The target is a type II toxin-antitoxin system MqsR family toxin from Bacillales.

Target sequence: MMSEDHFVRDRIASFAEVEMLINTARDILHSENYYLEIQRNRRGEDPLDAFSTKNTLLALGFDVDDIAAEIRSLRLSDYVKTTVDLKRPDSPEFWVFEKTIQNRSVYIKFKIRHVKNKKIFCMSFHFPKWPITKKPYA

Starting nanobody, numbered sequentially along the chain: DVQLQESGGGLVQAGGSLRLSCAASGSVSDFLVMGWWRQAPGKEREFVARINFLGKTTLADSVKGRFTISIDSAENTLALQMNRLKPEDTAVYYCFAFLDGQYWGQGTQVTVSS

Backbone model:
Amino acid sequence: MMSEDHFVRDRIASFAEVEMLINTARDILHSENYYLEIQRNRRGEDPLDAFSTKNTLLALGFDVDDIAAEIRSLRLSDYVKTTVDLKRPDSPEFWVFEKTIQNRSVYIKFKIRHVKNKKIFCMSFHFPKWPITKKPYA
Amino acid sequence: DVQLQESGGGLVQAGGSLRLSCAASGSVSDFLVMGWWRQAPGKEREFVARINFLGKTTLADSVKGRFTISIDSAENTLALQMNRLKPEDTAVYYCFAFLDGQYWGQGTQVTVSS
């Protein structure tokens, strides 16, 4: 059985890289002219999937400001991994975190895109189907 | 495509000073972070200093009080002023920029003789 991850590469970024990334995201989200984009659902996704970003946000009662607050408060101990799409190797890396929100594990995956304004693209904000067991700086 | 070029490295006596500069192919104000990392022979590359788009600076503990990082908007350069240099500061110094990914210069050698 082939994994959906055959077309991605995971790496563990250094402590200093993750610190810079977290501080940069925090500073963007405290600035006046930021834009936070959220991918709430994926093409062909089961609308009843309890582990989708859309349904996770509904379960938490979260709007975009709540997501921004959770990204703003990320810590090094929340870091899981950095991933790149091998089909789009020139695109920015995604940064993966896990934190406890309302006593539940939440998988957070985002990238920074600074084209004309300060932008964070959150690709995933959902309950994980499987426990996240390794966090390198926890 | 981002291109970074360091200058200002060289040989200096312990206790002396050097000023490194980094020219960028675009405006230095377009980056979210600019900074300096260094690598001594046989060691991993280590963080030295950074300045972000808000003007906030962060320095490694080993260089606080001796090094100053700044952006010269008129010259469109990032600078690192290095004072009271020690032999352990000997390394290749890399200009670094972060926008949506990490961009690196080719490096400039700094050698501090005792």

None of these binders has been made or tested, so all structures and binding effects are computed predictions.

Trial 1 combines K56L and D100G. Binder Lys56, in CDR2, forms a salt bridge with target Asp27, and binder Asp100, in CDR3, rests against target Pro92. The pair is best regarded as a large downgrade to predicted binding, and the starting design remains the incumbent. The variant has no reliable placement on the target. Leucine cannot preserve the salt bridge, a plausible cost, but glycine may also contribute.

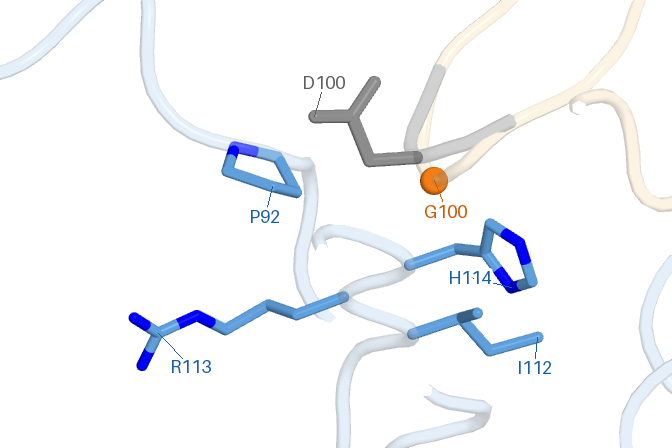
D100G overlaid on the incumbent's pose, with the old side chain gray, the new residue orange, and target Pro92, Arg113 and His114 blue. Only one of the repeated predictions is pictured each time, with dashes for its possible hydrogen bonds; the discussion ignores those that don't recur across predictions.

Trial 2 makes L32I in CDR1 and L99Q in CDR3. Both leucines touch target His114, and Leu32 also meets target Thr24. Against the target, this variant is predicted to perform far worse than the incumbent. Its contacts are uncertain, but earlier branching at position 32 or polarity at position 99 could loosen the packing around the histidine.

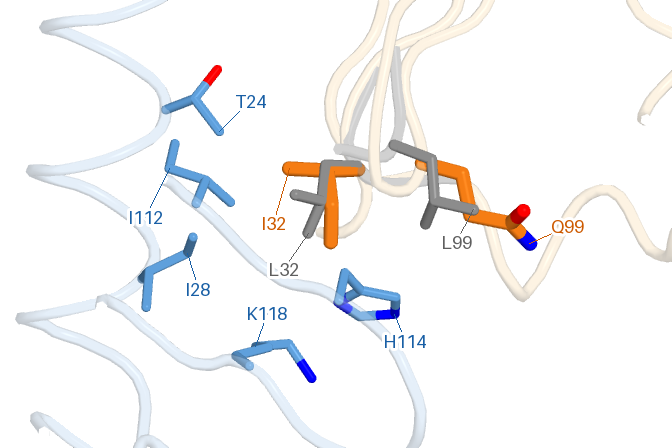
L32I and L99Q overlaid on the incumbent's pose, with target Thr24, Ile28 and His114.

Trial 3 pairs F53P with D100F. The CDR2 residue Phe53 lies against target Asp27, Ile28 and Lys118, while Asp100 contacts target Pro92. The mutant is classified as affinity-reducing in the prediction. No dependable complex emerges. Proline removes an aromatic surface and constrains the backbone, and phenylalanine removes a charge, so either could be responsible.

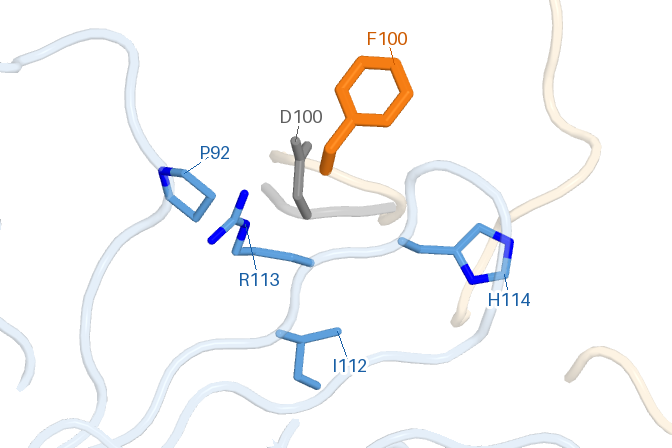
D100F superimposed on the incumbent's pose, near target Pro92, Arg113 and His114.

Trial 4 introduces D30F and L32F in CDR1. Binder Asp30 makes a backbone hydrogen bond to target His114, and Leu32 touches that histidine and target Thr24. With these substitutions, binding is expected to be severely compromised. The new rings cannot be located with confidence. Replacing a small acidic residue with a bulky hydrophobic one may disturb the loop at position 30, although the pair does not isolate that effect.

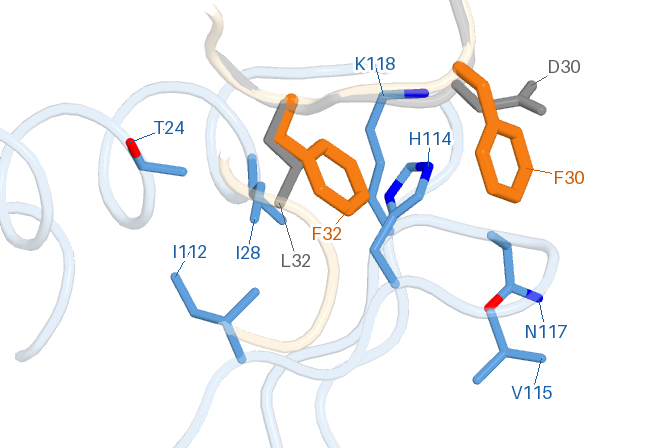
D30F and L32F overlaid on the incumbent's pose, with target Thr24, Ile28, His114 and Lys118.

Trial 5 tests N52L and D100E. In CDR2, Asn52 hydrogen-bonds to target Asp27; in CDR3, Asp100 sits against target Pro92. Relative to the incumbent, the substitutions make the nanobody a much poorer predicted binder. Its position on the target is unresolved. Because glutamate keeps the charge while leucine cannot make the side-chain hydrogen bond, N52L is the likelier cause.

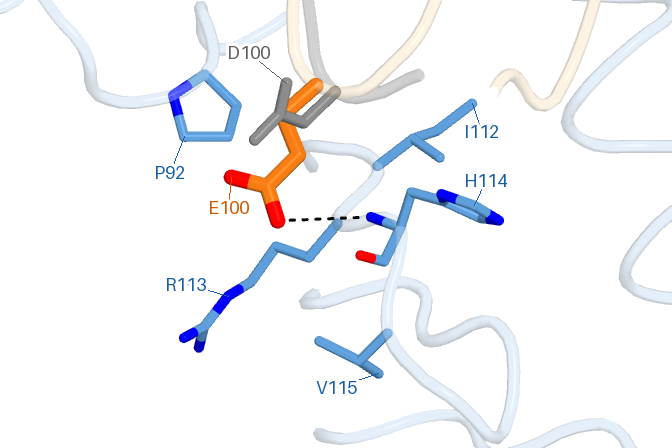
D100E with target Pro92, Ile112, Arg113 and His114.

Trial 6 makes F96W and Q102R in CDR3. Phe96 packs against target Met20, and Gln102 hydrogen-bonds to target Glu17, one helical turn away. Together they amount to a large downgrade to modelled binding. Tryptophan could in principle pack on methionine, and arginine could pair with glutamate, but no trustworthy contacts are available to explain the loss.

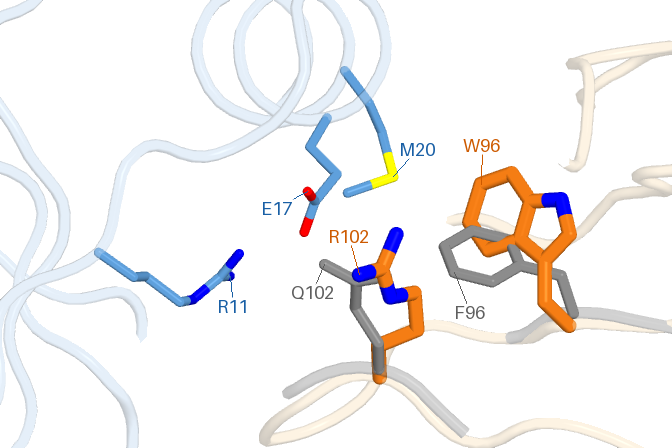
F96W and Q102R superimposed on the incumbent's pose, with target Arg11, Glu17 and Met20.

Trial 7 combines V33L and Q102N. Binder Val33, in CDR1, touches target Met20, and Gln102 bonds to target Glu17. The variant is predicted to perform far worse against the target than the incumbent, and it has no well-defined binding geometry. Both substitutions preserve chemical character but alter length, so leucine may crowd the methionine or asparagine may fall short of the glutamate.

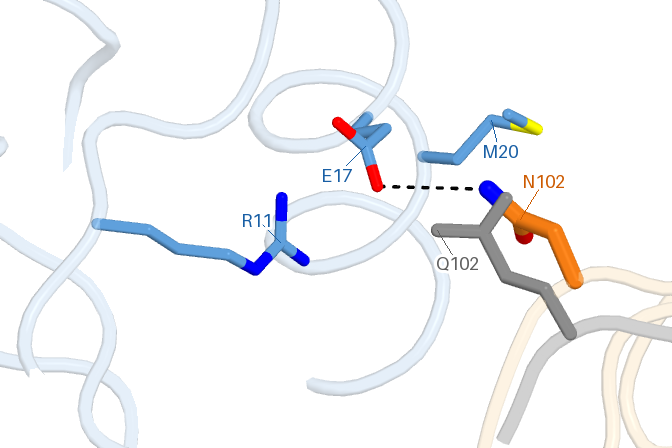
Q102N with target Arg11, Glu17 and Met20.

Trial 8 changes neighbouring CDR3 residues through L99V and D100L. Leu99 and Asp100 contact target His114 and Pro92, respectively. The predicted classification is strongly affinity-reducing. The new contacts cannot be assigned, leaving shorter reach at position 99 and lost charge at position 100 as possible explanations.

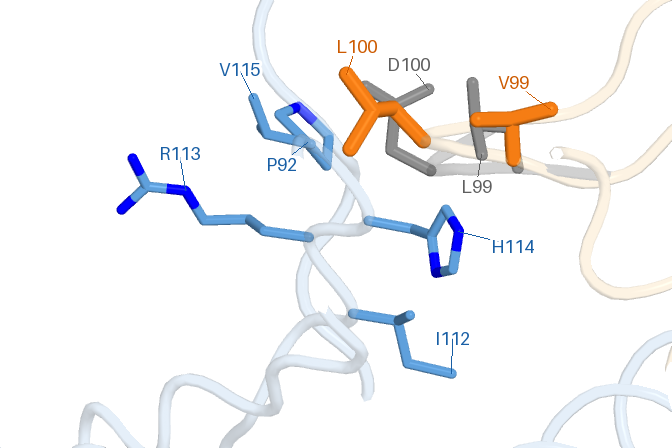
L99V and D100L overlaid on the incumbent's pose, near target Pro92, Arg113 and His114.

Trial 9 pairs T58D with D100S. Thr58, in CDR2, has no persistent contact with the target, whereas Asp100 touches target Pro92. If these substitutions were made, binding would be expected to suffer greatly. The complex is too uncertain to interpret. Serine removes an interface charge, but the added aspartate could also act indirectly on CDR2.

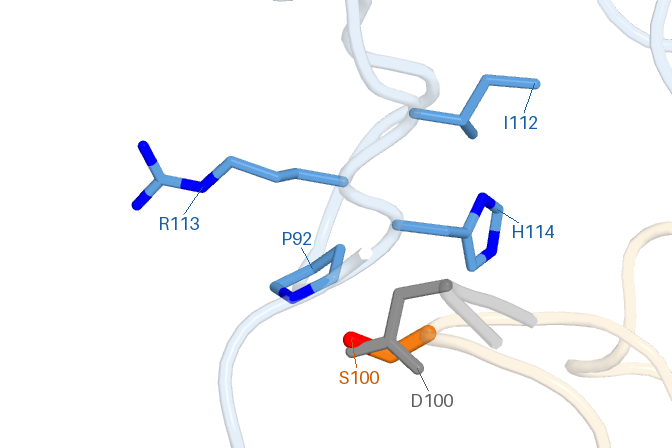
D100S superimposed on the incumbent's pose, with target Pro92, Arg113 and His114.

Trial 10 tests D30A and D100M, replacing the binder aspartates that make a backbone hydrogen bond to target His114 and contact target Pro92, respectively. Relative to the incumbent, the result is a far poorer binder in the prediction. No convincing arrangement is found. The loss of both negative charges may weaken attraction to the region around target Arg113 and Lys118.

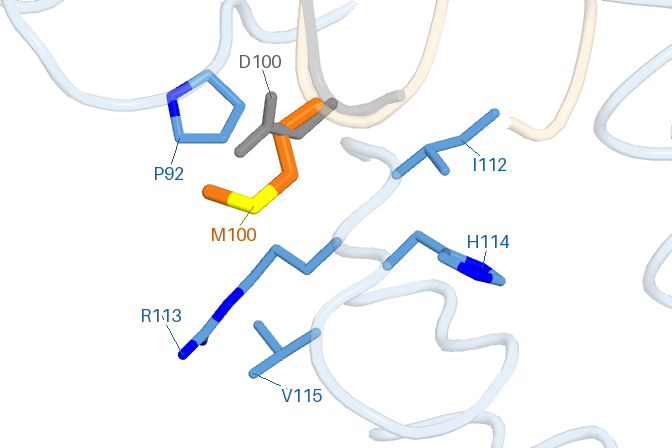
D100M overlaid on the incumbent's pose, with target Pro92, Arg113, His114 and Val115.

Trial 11 introduces F53M and F98N. Binder Phe53 covers target Asp27, Ile28 and Lys118, and Phe98, in CDR3, lies on target Met20. The pair represents a large downgrade to predicted binding. The variant cannot be placed reliably, but removing both rings probably sacrifices hydrophobic packing. The starting design is still the incumbent.

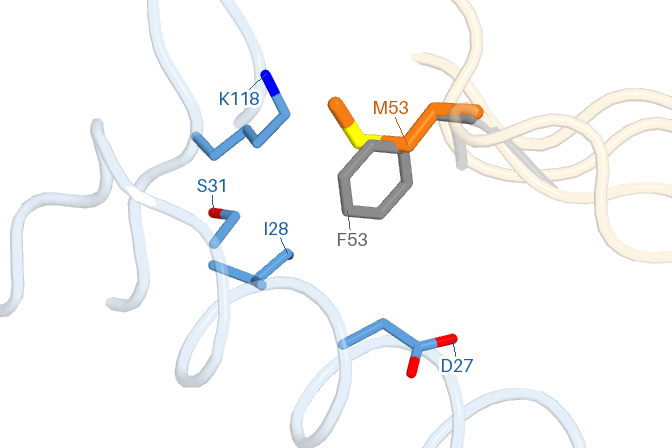
F53M superimposed on the incumbent's pose, with target Asp27, Ile28, Ser31 and Lys118.

Trial 12 combines K56R and F96W. Binder Lys56 pairs with target Asp27, and Phe96 rests on target Met20. Against the target, the variant is predicted to perform better than the incumbent, and both substitutions are carried forward.

Arg56 retains the salt bridge, and Trp96 retains the methionine contact. Arginine's broad charged group may engage the carboxylate more favorably, and the larger indole may bury more of the methionine, though neither can be credited alone. Since F96W also appears in trial 6, the loss there now points toward Q102R.

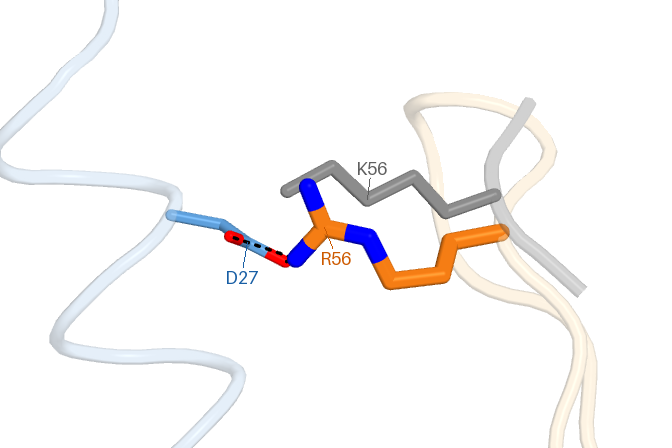
K56R with target Asp27.

Trial 13 applies R56Y and F98Y to the new incumbent, in which Arg56 forms the salt bridge with target Asp27 and Phe98 packs against target Met20, Leu21 and Ile112. The mutant is computed to be affinity-reducing and is not retained.

Tyr56 touches Asp27 without pairing charges. Tyr98 keeps target Met20 but leaves Leu21 and Ile112, hydrogen-bonding instead to target Glu93 and Trp95. Elsewhere, binder Leu32 exchanges target Thr24 and Ile28 for Ile112, binder Phe53 loses target Asp27, and binder Asp100 gains a backbone hydrogen bond with target Glu93. The new polar bonds apparently do not repay the lost salt bridge and displaced packing.

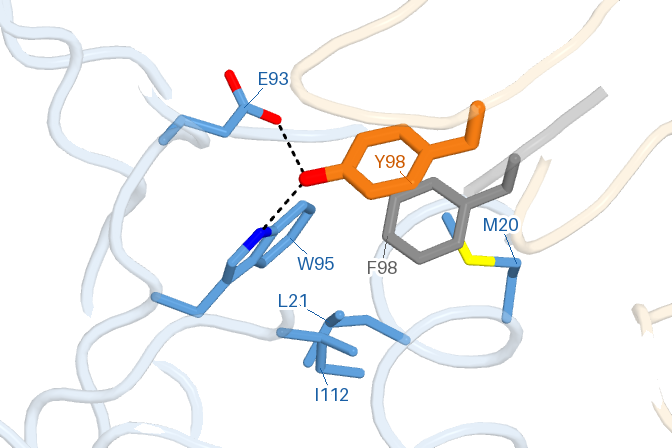
F98Y with target Met20, Leu21, Glu93, Trp95 and Ile112.

Trial 14 makes L32F and D100E. In the incumbent, Leu32 touches target Thr24, Ile28 and His114, and Asp100 touches target Pro92. Relative to that design, the substitutions make the nanobody a better predicted binder, and the variant becomes the incumbent.

Phe32 keeps the leucine's contacts and extends to target Ile112 and Lys118, spanning helix and strand residues. Glu100 stays against Pro92 while adding a salt bridge with target Arg113 and a hydrogen bond to the backbone of target His114. The ring probably fills its site more completely, and the extra methylene probably brings the carboxylate within reach of its partners. Their contributions are not separated. The losses in trials 4 and 5 may therefore stem from D30F and N52L, although the background here also differs.

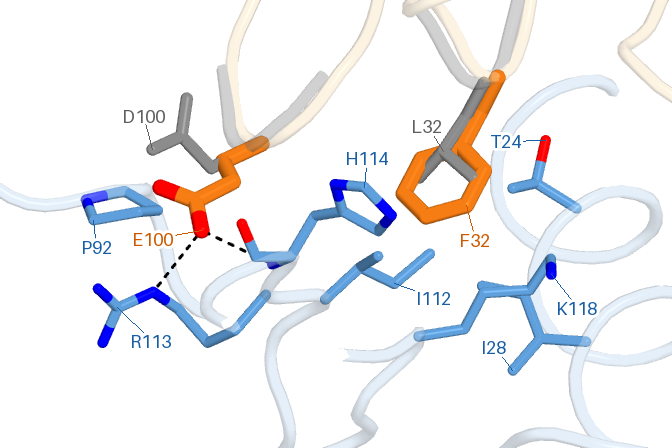
L32F and D100E with target Thr24, Ile28, Pro92, Ile112, Arg113, His114 and Lys118.

Trial 15 tests R50H and R56P in CDR2. Arg50 forms a salt bridge with target Glu19 and lies against target Met20, while Arg56 pairs with target Asp27. The combination is a large downgrade to computed binding. His50 only grazes Met20, and Pro56 makes no lasting contact with the target. Losing both salt bridges to the acidic helix is the likely cause, possibly compounded by proline's constraint on the loop.

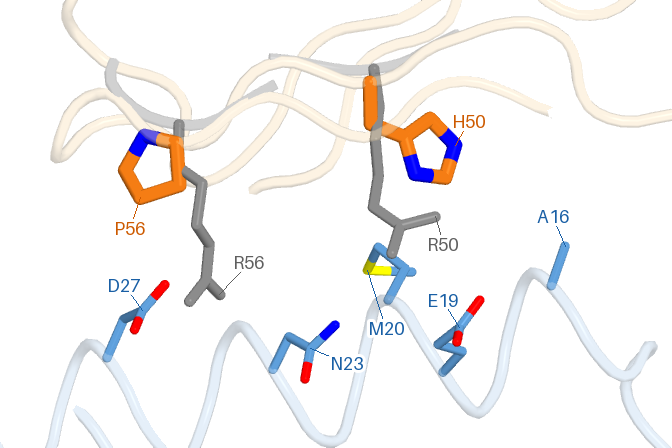
R50H and R56P with target Glu19, Met20 and Asp27.

Trial 16 pairs F32Y with R56F. Binder Phe32 sits among target Thr24, Ile28, Ile112, His114 and Lys118, and Arg56 bridges to target Asp27. Against the target, this variant is predicted to perform far worse than the incumbent. Its binding geometry is uncertain. Phenylalanine cannot replace the charge at position 56, and a hydroxyl at position 32 may be costly to bury.

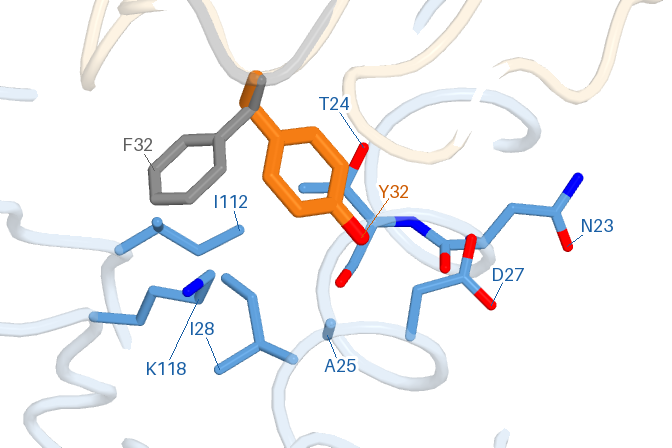
F32Y overlaid on the incumbent's pose, with target Thr24, Ile28, Ile112 and Lys118.

Trial 17 introduces F32I and V33N in CDR1. Phe32 spans the target surface from Thr24 and Ile28 to Ile112, His114 and Lys118, and Val33 touches target Met20. The mutant is classified as strongly affinity-reducing in the prediction.

Ile32 retains only His114 and Lys118, and Asn33 trades the methionine contact for a hydrogen bond to target Thr24. Binder Arg50 switches its salt bridge from target Glu19 to Asp27, while binder Phe47 and Leu54 lose target Ala16 and Asp27, respectively. Reduced hydrophobic packing in CDR1 thus appears to unsettle the wider interface.

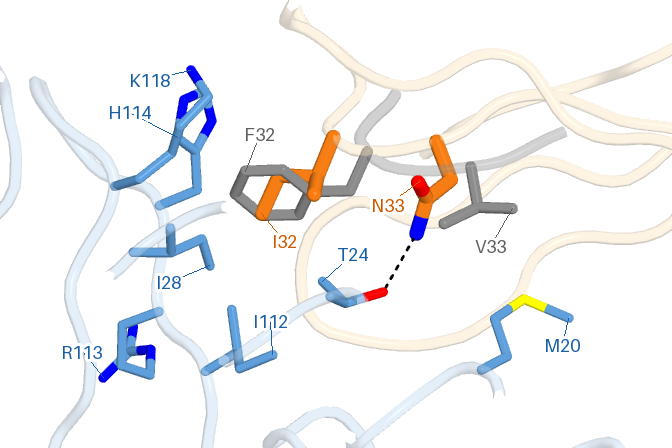
F32I and V33N with target Met20, Thr24, Ile28, His114 and Lys118.

The best design overall is the trial 14 variant, carrying L32F, K56R, F96W and D100E. It is predicted to bind far better than the starting nanobody, with moderate confidence in the modelled interface.

Final sequence: DVQLQESGGGLVQAGGSLRLSCAASGSVSDFFVMGWWRQAPGKEREFVARINFLGRTTLADSVKGRFTISIDSAENTLALQMNRLKPEDTAVYYCWAFLEGQYWGQGTQVTVSS

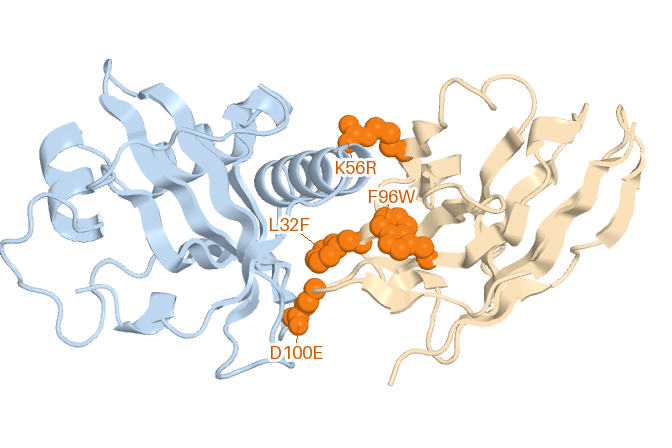
The whole final complex, with the target pale blue, the binder pale orange, and the side chains that differ from the start as orange spheres.

The predictions favor a binder that surrounds target Met20 with hydrophobic side chains, here Val33, Trp96 and Phe98, while framework Trp37 and Phe47 cover target Ala16. They also favor phenylalanine at binder positions 32 and 53, against target Ile28 and Lys118, and leucine at position 99, against target His114. Around this packing, the preferred polar residues complement the target's charges. Binder Arg50 pairs with target Glu19, binder Arg56 and Asn52 engage target Asp27, binder Gln102 bonds to target Glu17, and binder Glu100 is long enough to reach target Arg113.

The predictions disfavor variants that remove the positive charge at binder position 50 or 56, remove the acid at position 30 or 100, or exchange hydrophobic packing for polar groups at positions 32, 33, 98 and 99, even where new hydrogen bonds form. Because every trial changes two residues, these preferences for individual positions remain inferences.